# Minibinder variants against an Apea-like HEPN domain-containing protein

The target is an Apea-like HEPN domain-containing protein from Staphylococcaceae.

Target sequence: MAMRKGERSFYKSDYNLAIVQIQTALEVFITNFLERYYKLDENLIDEEIKKKLGCGYANVVNDHLLKTIDNLNLDNSNEIKNCVKKYMKDYYDMRNKIVHTGATYKKEDAIEFKEIVADIIRLITFSMKNTSDSDFSKEFNMYNIINKKIDINEIKNKYKKDTHESK

Starting binder sequence: MSKEELKAEVVEEAAAYAKSRGFSEEEIEEIKENVEETLSNYDPENADEKGLNSLLQAFKAVIFLLKV

A model of the two together, with the target as the first chain:
Amino acid sequence: MAMRKGERSFYKSDYNLAIVQIQTALEVFITNFLERYYKLDENLIDEEIKKKLGCGYANVVNDHLLKTIDNLNLDNSNEIKNCVKKYMKDYYDMRNKIVHTGATYKKEDAIEFKEIVADIIRLITFSMKNTSDSDFSKEFNMYNIINKKIDINEIKNKYKKDTHESK
Amino acid sequence: MSKEELKAEVVEEAAAYAKSRGFSEEEIEEIKENVEETLSNYDPENADEKGLNSLLQAFKAVIFLLKV
């Protein structure tokens, strides 16, 4: 992702800008993850992948990411899904509020936003390392640098309980 | 540009990005080693400019998140 000079005037604070940048980082990671899954594990061609992922981002997460986590039979799939669902429930709309309502977020908000986004990536990459030796999973073992010096059990424990999805 | 030249460019761009984020030289070398290893396993069919640029953006995303 590259932030253009004109886009910067759109944001009212450094913490708002951080939240937007962090969300973009997550979207880039998830899109790459799903594209590689479909290409390597389902043997789809680029045109088919584009059609599957050409929906709104909430649908990419709900219809493709969560199902892919299940299809891979990852050891920590429950914790991954709970983390993703909490992000979608409590954090996903923050970027839209910055853009459309002029919401202004504090340092603590940006820290919380960063931590849950990092937790999603940590859980996915850790679980991929431990699940299989497929060509796809090997590509994603390399992102485990994000887990360096992290107690993954603490992260798992944060997301053992299901987050209520209604409303 | 050859595929090997494109891969080398991705390594150097990831390293430059890490430097801009304030990582030490030792940390940058570790990041470069991880990027190089990932690129060595990357499907040759996807080693064109578009695929490598997409991968670079994913690397930058993770590097960005490493620096709290």

Every structure and effect reported here comes from prediction, not measurement.

## L55F, F59N and L66K

Binding after L55F, F59N and L66K, all in binder helix 3, is predicted to be much weaker. In the starting design, L55 grazes target N32 and Y143, F59 rests on target Y143, and L66 covers target I145 and I146. The candidate cannot be placed reliably. Polar side chains may suit this hydrophobic surface poorly, though no single mutation can be blamed. The starting sequence remains the working design.

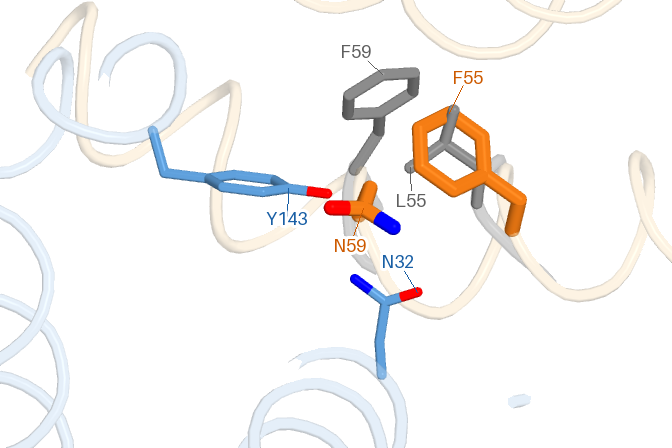
L55F and F59N are laid onto the earlier pose, with old side chains gray, new ones orange, and target N32 and Y143 blue. Each close-up shows one of several predicted models, with close polar atoms joined by dashes; the text follows the consensus of the predictions, so the two can differ.

## A61F

Per the model, A61F in helix 3 probably impairs recognition of the target. The binder's alanine sits against target A25, and the phenylalanine candidate has no dependable pose. Two facing alanines suggest a close approach between helices, with little room for a ring. A61 stays.

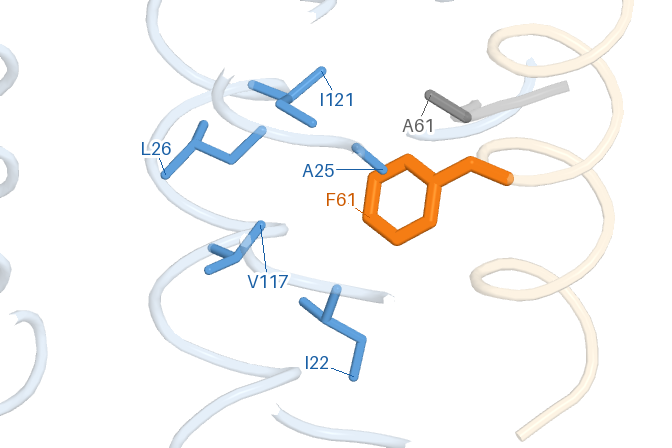
A61F is shown with target I22, A25, L26, V117 and I121.

## E30K

With E30K in helix 2, interaction with the target is expected to be strongly disfavoured. Binder E30 lies on target I145 and forms a salt bridge with target K148. Lysine would put like charges together, a plausible cause, although the candidate's placement is too uncertain to confirm it. The mutation is dropped.

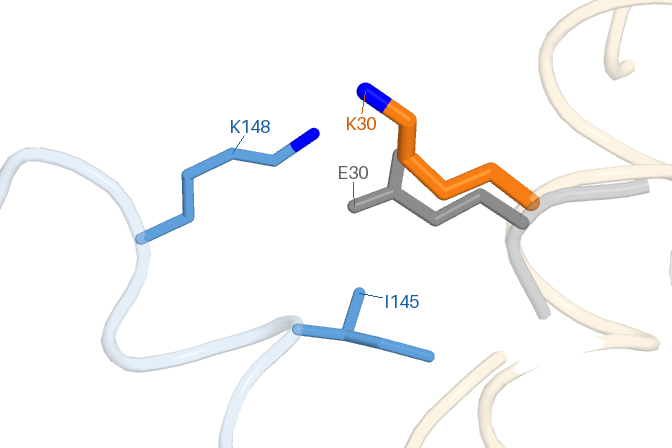
E30K is shown beside target I145 and K148.

## I31A, L66I and K67N

Predicted binding after I31A, L66I and K67N is much stronger. In helix 2, A31 gives up isoleucine's faint contact with target I145. In helix 3, residue 66 trades target I145 for A118 and R122 while keeping I146, and N67 brushes target K114 where lysine had no consistent partner.

Binder F23 and E27 now reach target I145, and binder N34 hydrogen-bonds to its backbone. The binder may be seating better around that residue, but the credit belongs to the mutations as a group. This candidate becomes the working design.

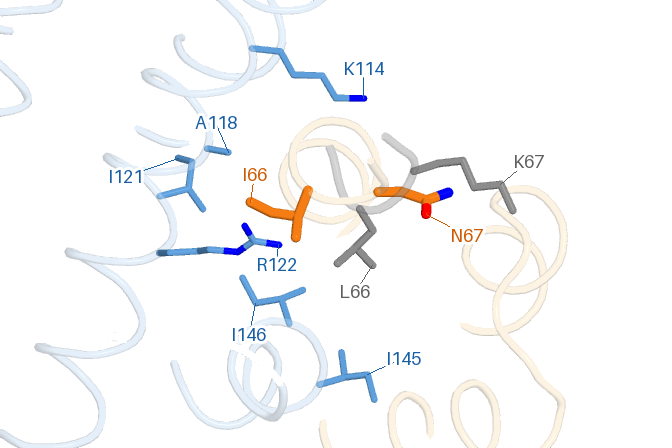
L66I and K67N are shown with target K114, A118, I121, R122, I145 and I146.

## N34D, V62I and I66L

Per the model, N34D, V62I and I66L probably leave recognition intact. Residue 34 in helix 2 leaves target M142 and the I145 backbone to hydrogen-bond with N144. Residue 62 in helix 3 exchanges target I146 for A25, and L66 keeps isoleucine's partners. Binder Y17 gains contacts with target R122, I145 and I146, perhaps offsetting packing lost by binder E27 and E30. The working design is unchanged.

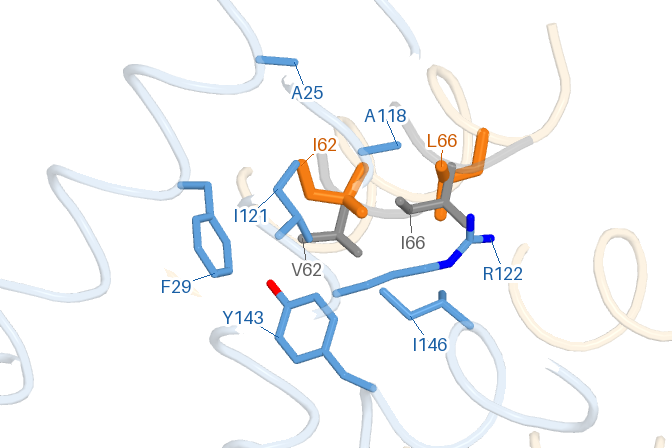
V62I and I66L are shown with target A25, F29, A118, I121, R122, Y143 and I146.

## F59R

The F59R candidate's interaction with the target is predicted to be heavily disfavoured. Binder F59 lies against target M142 in the working design, and no trustworthy pose emerges with arginine. A charged group probably fits this nonpolar contact badly, in keeping with the earlier candidate containing F59N. F59 is retained.

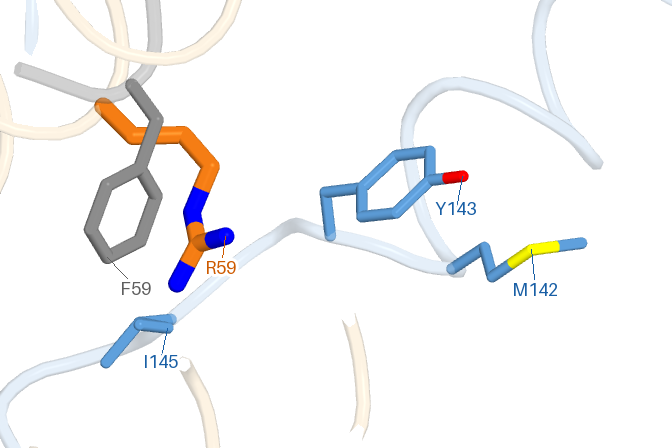
F59R is shown near target M142, Y143 and I145.

## E27V, N46D and V62M

Computed binding after E27V, N46D and V62M is much weaker. V27 in helix 2 cannot keep glutamate's salt bridge to target K149. Loop residue 46 swaps a hydrogen bond with target K39 for a salt bridge with R36. M62 leaves target F29 and I121 and reaches I145, where binder F23, E30 and N34 lose contacts. The longer methionine may disturb this arrangement, but its effect is not isolated. None of the mutations is kept.

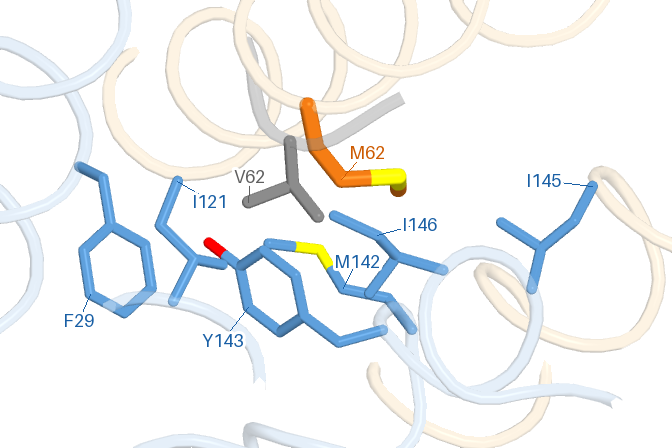
V62M is shown among target F29, I121, M142, Y143, I145 and I146.

## A61V

The model indicates that A61V probably impairs recognition. Alanine touches target A25 and V28, whereas valine keeps only A25. Nearby, binder A58 loses target N32 and binder F64 loses target Q21. Even a modest branched side chain seems enough to shift helix 3, so the working design keeps alanine.

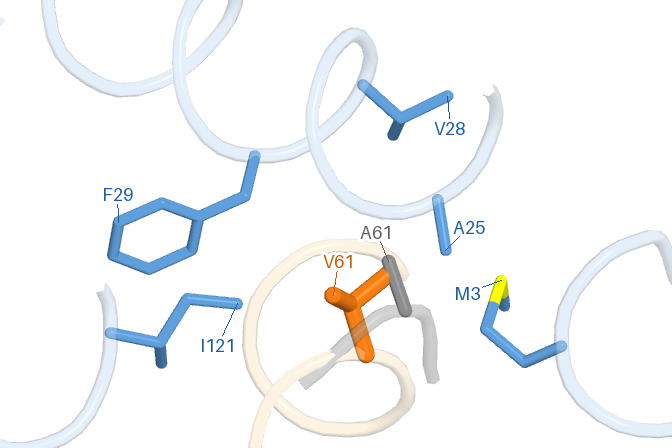
A61V is shown with target M3, A25, V28, F29 and I121.

## Y42M

With the loop mutation Y42M, interaction is expected to be favoured. Tyrosine lies against target R36 and E139, which methionine only skims, so the local contacts do not explain the gain. The loop may settle differently: binder N46 moves from target K39 to L40, and binder K50 gains a salt bridge with target D46. Binder D43 also comes near the like-charged target D135. Y42M joins the working design.

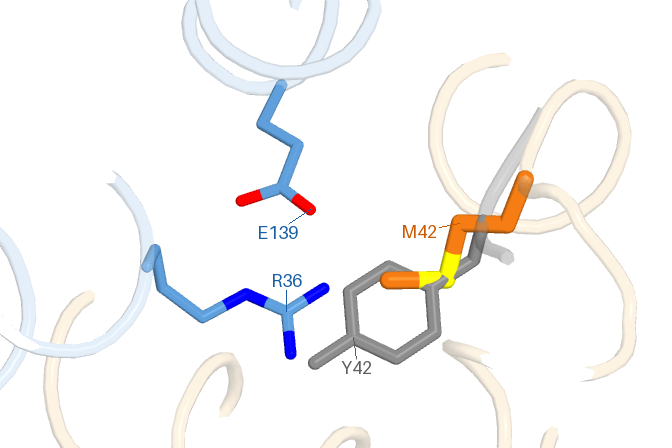
Y42M is shown beside target R36 and E139.

## A31S, V62I and L65E

Binding after A31S, V62I and L65E is modelled as much weaker. S31 makes fuller contact with target I145, and I62 keeps valine's partners. In helix 3, L65 occupies a hydrophobic patch of target I22, A25, L26, V117 and I121, which E65 abandons for target A118 and a salt bridge with R122. Vacating that patch is the likeliest cause, though the mutations are not separated. The candidate is set aside.

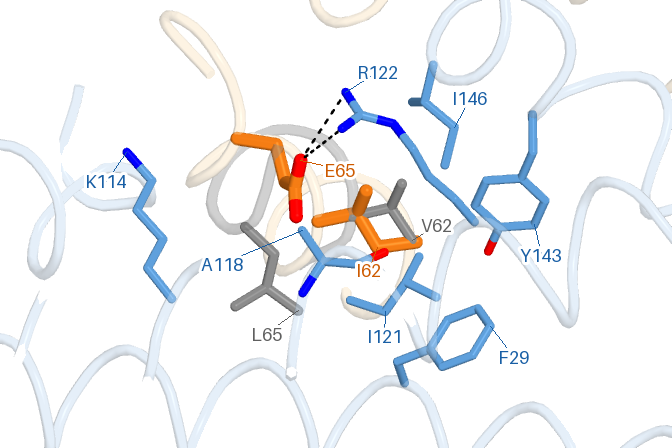
L65E and V62I are shown with target F29, K114, A118, I121, R122, Y143 and I146.

## M42D

Per the model, M42D probably weakens recognition. Methionine's light contact with target R36 and E139 disappears, and aspartate finds no lasting partner. Binder N46 loses target L40, and binder N34 loses its hydrogen bond to the target I145 backbone. A short acidic side chain may be unwelcome near target E139. M42 stays.

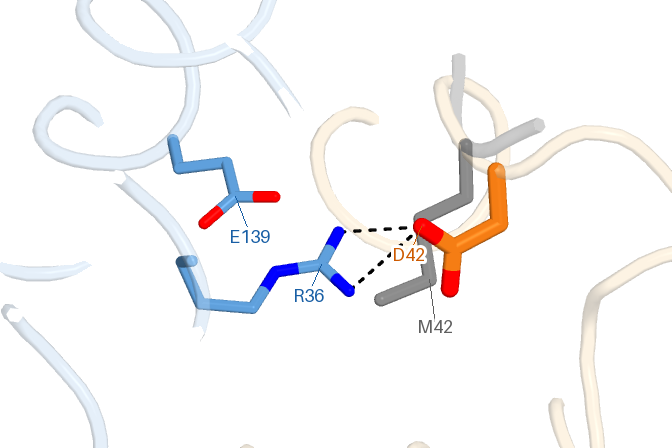
M42D is shown with target R36 and E139, with the old binder laid onto the new pose.

## N34S, T38N and L65V

Under N34S, T38N and L65V, the predicted interaction is strongly disfavoured. Helix 2 residues 34 and 38 still touch the target but lose their hydrogen bonds to the backbone of target I145 and M142, respectively. The shorter V65 contacts target V117, A118 and I121 but no longer reaches I22, A25 or L26. Either kind of loss could matter, and the working design stands.

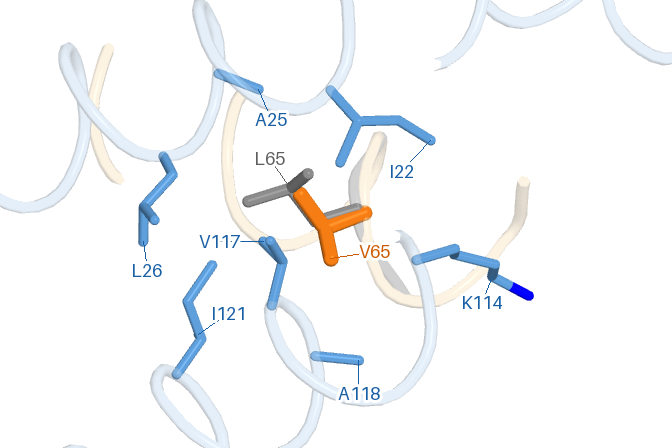
L65V is shown among target I22, A25, L26, K114, V117, A118 and I121.

## D43K

Binding after the loop mutation D43K is predicted to be stronger. Aspartate sits close to the negative charge of target D135, while lysine lies against that residue and forms a salt bridge. Turning repulsion into attraction probably accounts for the gain. Binder E27 also pairs with target K149, and binder L55 reaches target R36. D43K is carried forward.

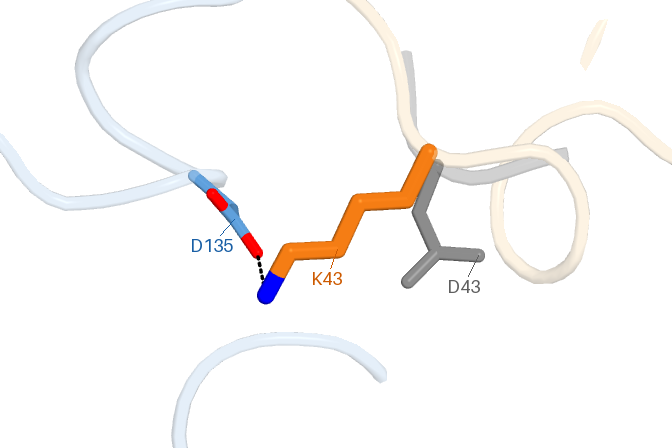
D43K is shown beside target D135.

## A61F with M42 and K43

On the current working design, the model suggests that A61F severely impairs recognition. Phenylalanine keeps target A25 but loses V28. Further along the helix, binder S54 loses its hydrogen bond to target N32, and binder L55 leaves target R36. The ring may be levering helix 3 out of position. It is not adopted.

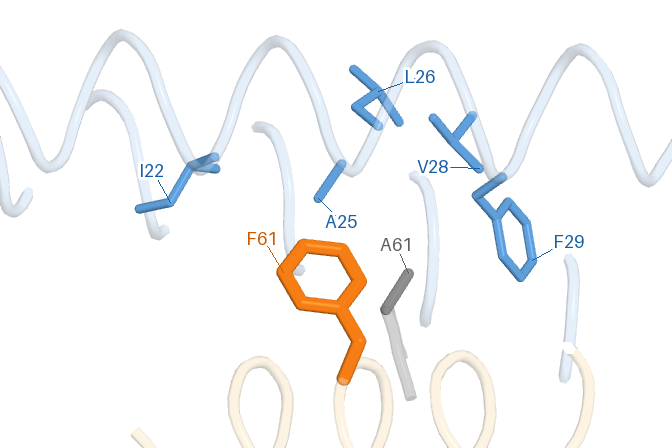
A61F is shown with target I22, A25, L26, V28 and F29.

## E30Y

With E30Y, interaction is expected to be essentially unaffected. Tyrosine gives up the salt bridge to target K148 but still covers target I145 and K148, and adds N144. Binder N34 loses its hydrogen bond to the target backbone. Read alongside E30K, this suggests that avoiding positive charge matters more here than supplying negative charge. The working design keeps E30.

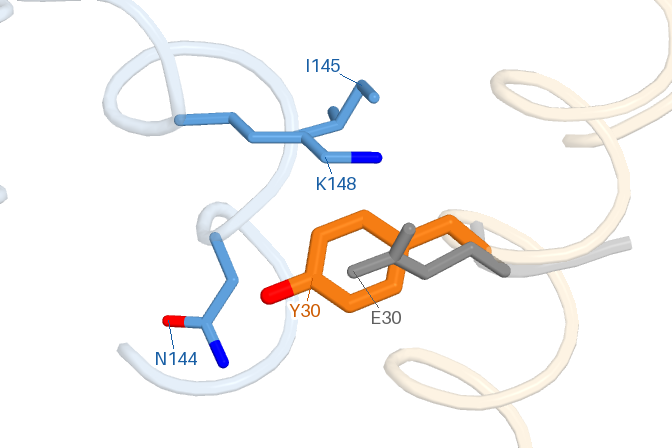
E30Y is shown near target N144, I145 and K148.

## A31M

Predicted binding after A31M is about the same. Methionine rests on target I145, which alanine hardly reaches. Meanwhile, binder E27 and E30 lose packing against target I145 and K148, respectively, so the extra bulk may simply redistribute contact. A31 remains.

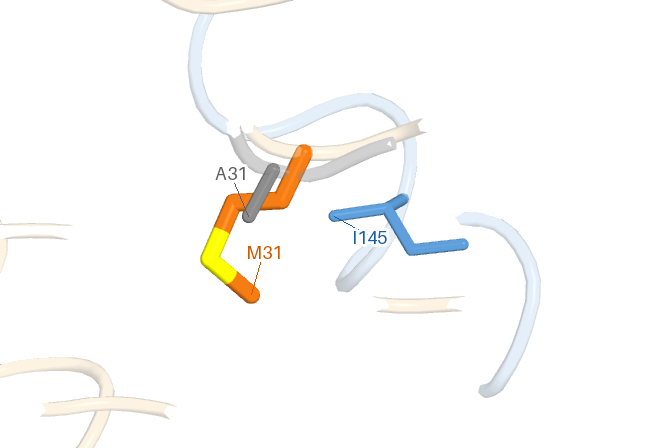
A31M is shown beside target I145.

## E27Y

Per the model, E27Y probably leaves recognition intact. Tyrosine lies on target I145 as glutamate does, without the salt bridge to target K149. That charge pair seems dispensable, at least when the packing survives. The mutation is not carried forward.

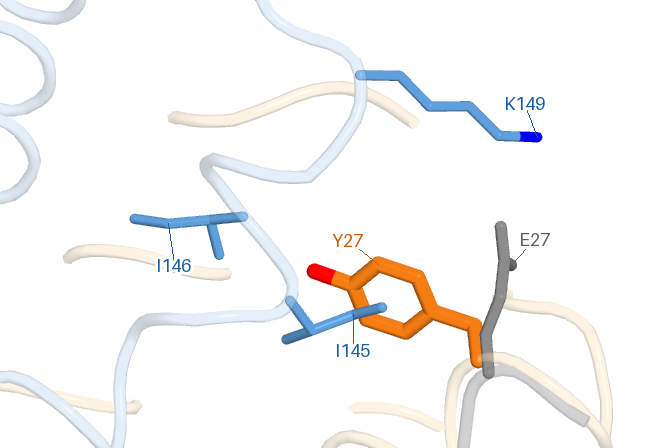
E27Y is shown with target I145, I146 and K149.

## A61Y

The A61Y candidate's interaction is predicted to be disfavoured. Tyrosine retains alanine's contacts with target A25 and V28, but binder M42, S54 and L55 lose contacts with target E139, N32 and R36, respectively. The same losses accompany A61F, which again points to bulk displacing the helix. A61 is retained.

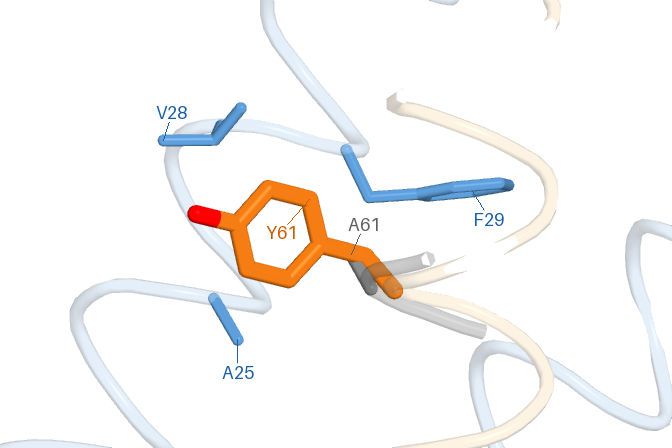
A61Y is shown near target A25, V28 and F29.

## E27D, N46L and L65M

Computed binding after E27D, N46L and L65M is weaker. The shorter D27 leaves target I145 and moves its salt bridge from target K149 to K148. L46 touches target K39 and L40 but lacks the backbone hydrogen bond to target R36, and binder D48 loses its salt bridge to target K39. M65 keeps leucine's partners and adds target K114. The losses therefore hint at positions 27 and 46 without settling the cause. The candidate is dropped.

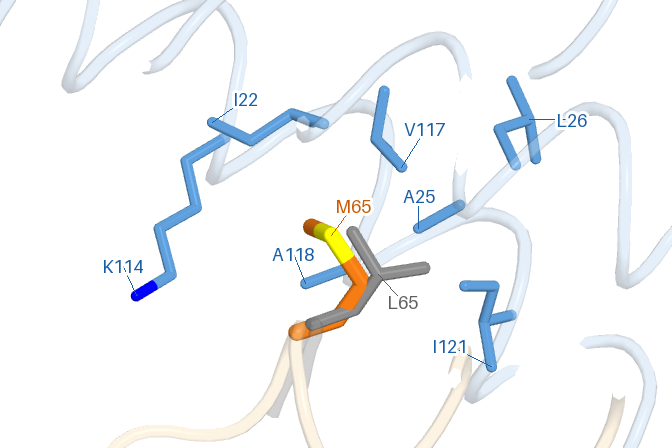
L65M is shown among target I22, A25, L26, K114, V117, A118 and I121.

## The design with I31A, Y42M, D43K, L66I and K67N

The best design overall is the working design established by D43K. It is predicted to bind far better than the start, and its interface is modelled with confidence.

Final binder sequence: MSKEELKAEVVEEAAAYAKSRGFSEEEIEEAKENVEETLSNMKPENADEKGLNSLLQAFKAVIFLINV

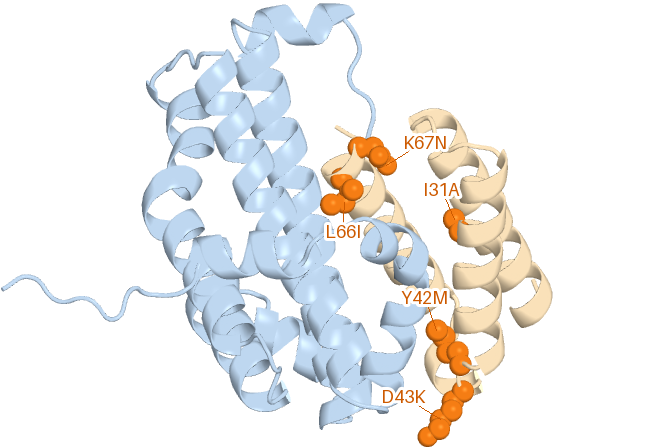
The whole final complex is shown with the target pale blue, the binder pale orange, and side chains that differ from the start as orange spheres.

## What this target wants from a binder

The predictions favour a closely fitted hydrophobic face on binder helix 3. Position 61 does best as alanine against target A25 and V28, since valine, phenylalanine and tyrosine each fare worse. F59 supplies a nonpolar ring beside target M142 and Y143. V62 meets target F29, I121, Y143 and I146, L65 spans target I22, A25, V117 and I121, and I66 reaches target A118, R122 and I146. Isoleucine at 62 and leucine at 66 are tolerated in one combination. Candidates containing M62, E65, V65 or K66 fare much worse, though always alongside other mutations.

On helix 2, the favoured designs pack around target I145 and use N34 and T38 to hydrogen-bond with the target backbone. There is more freedom here: positions 27 and 30 each accept tyrosine, and 31 accepts methionine. In the following loop, the predictions prefer methionine to tyrosine or aspartate at 42, and lysine at 43 opposite target D135.

The clearest things to avoid, according to the predictions, are added bulk at binder position 61, arginine in place of the ring at 59, and like charges facing each other, whether lysine at 30 near target K148 or aspartate at 43 near target D135.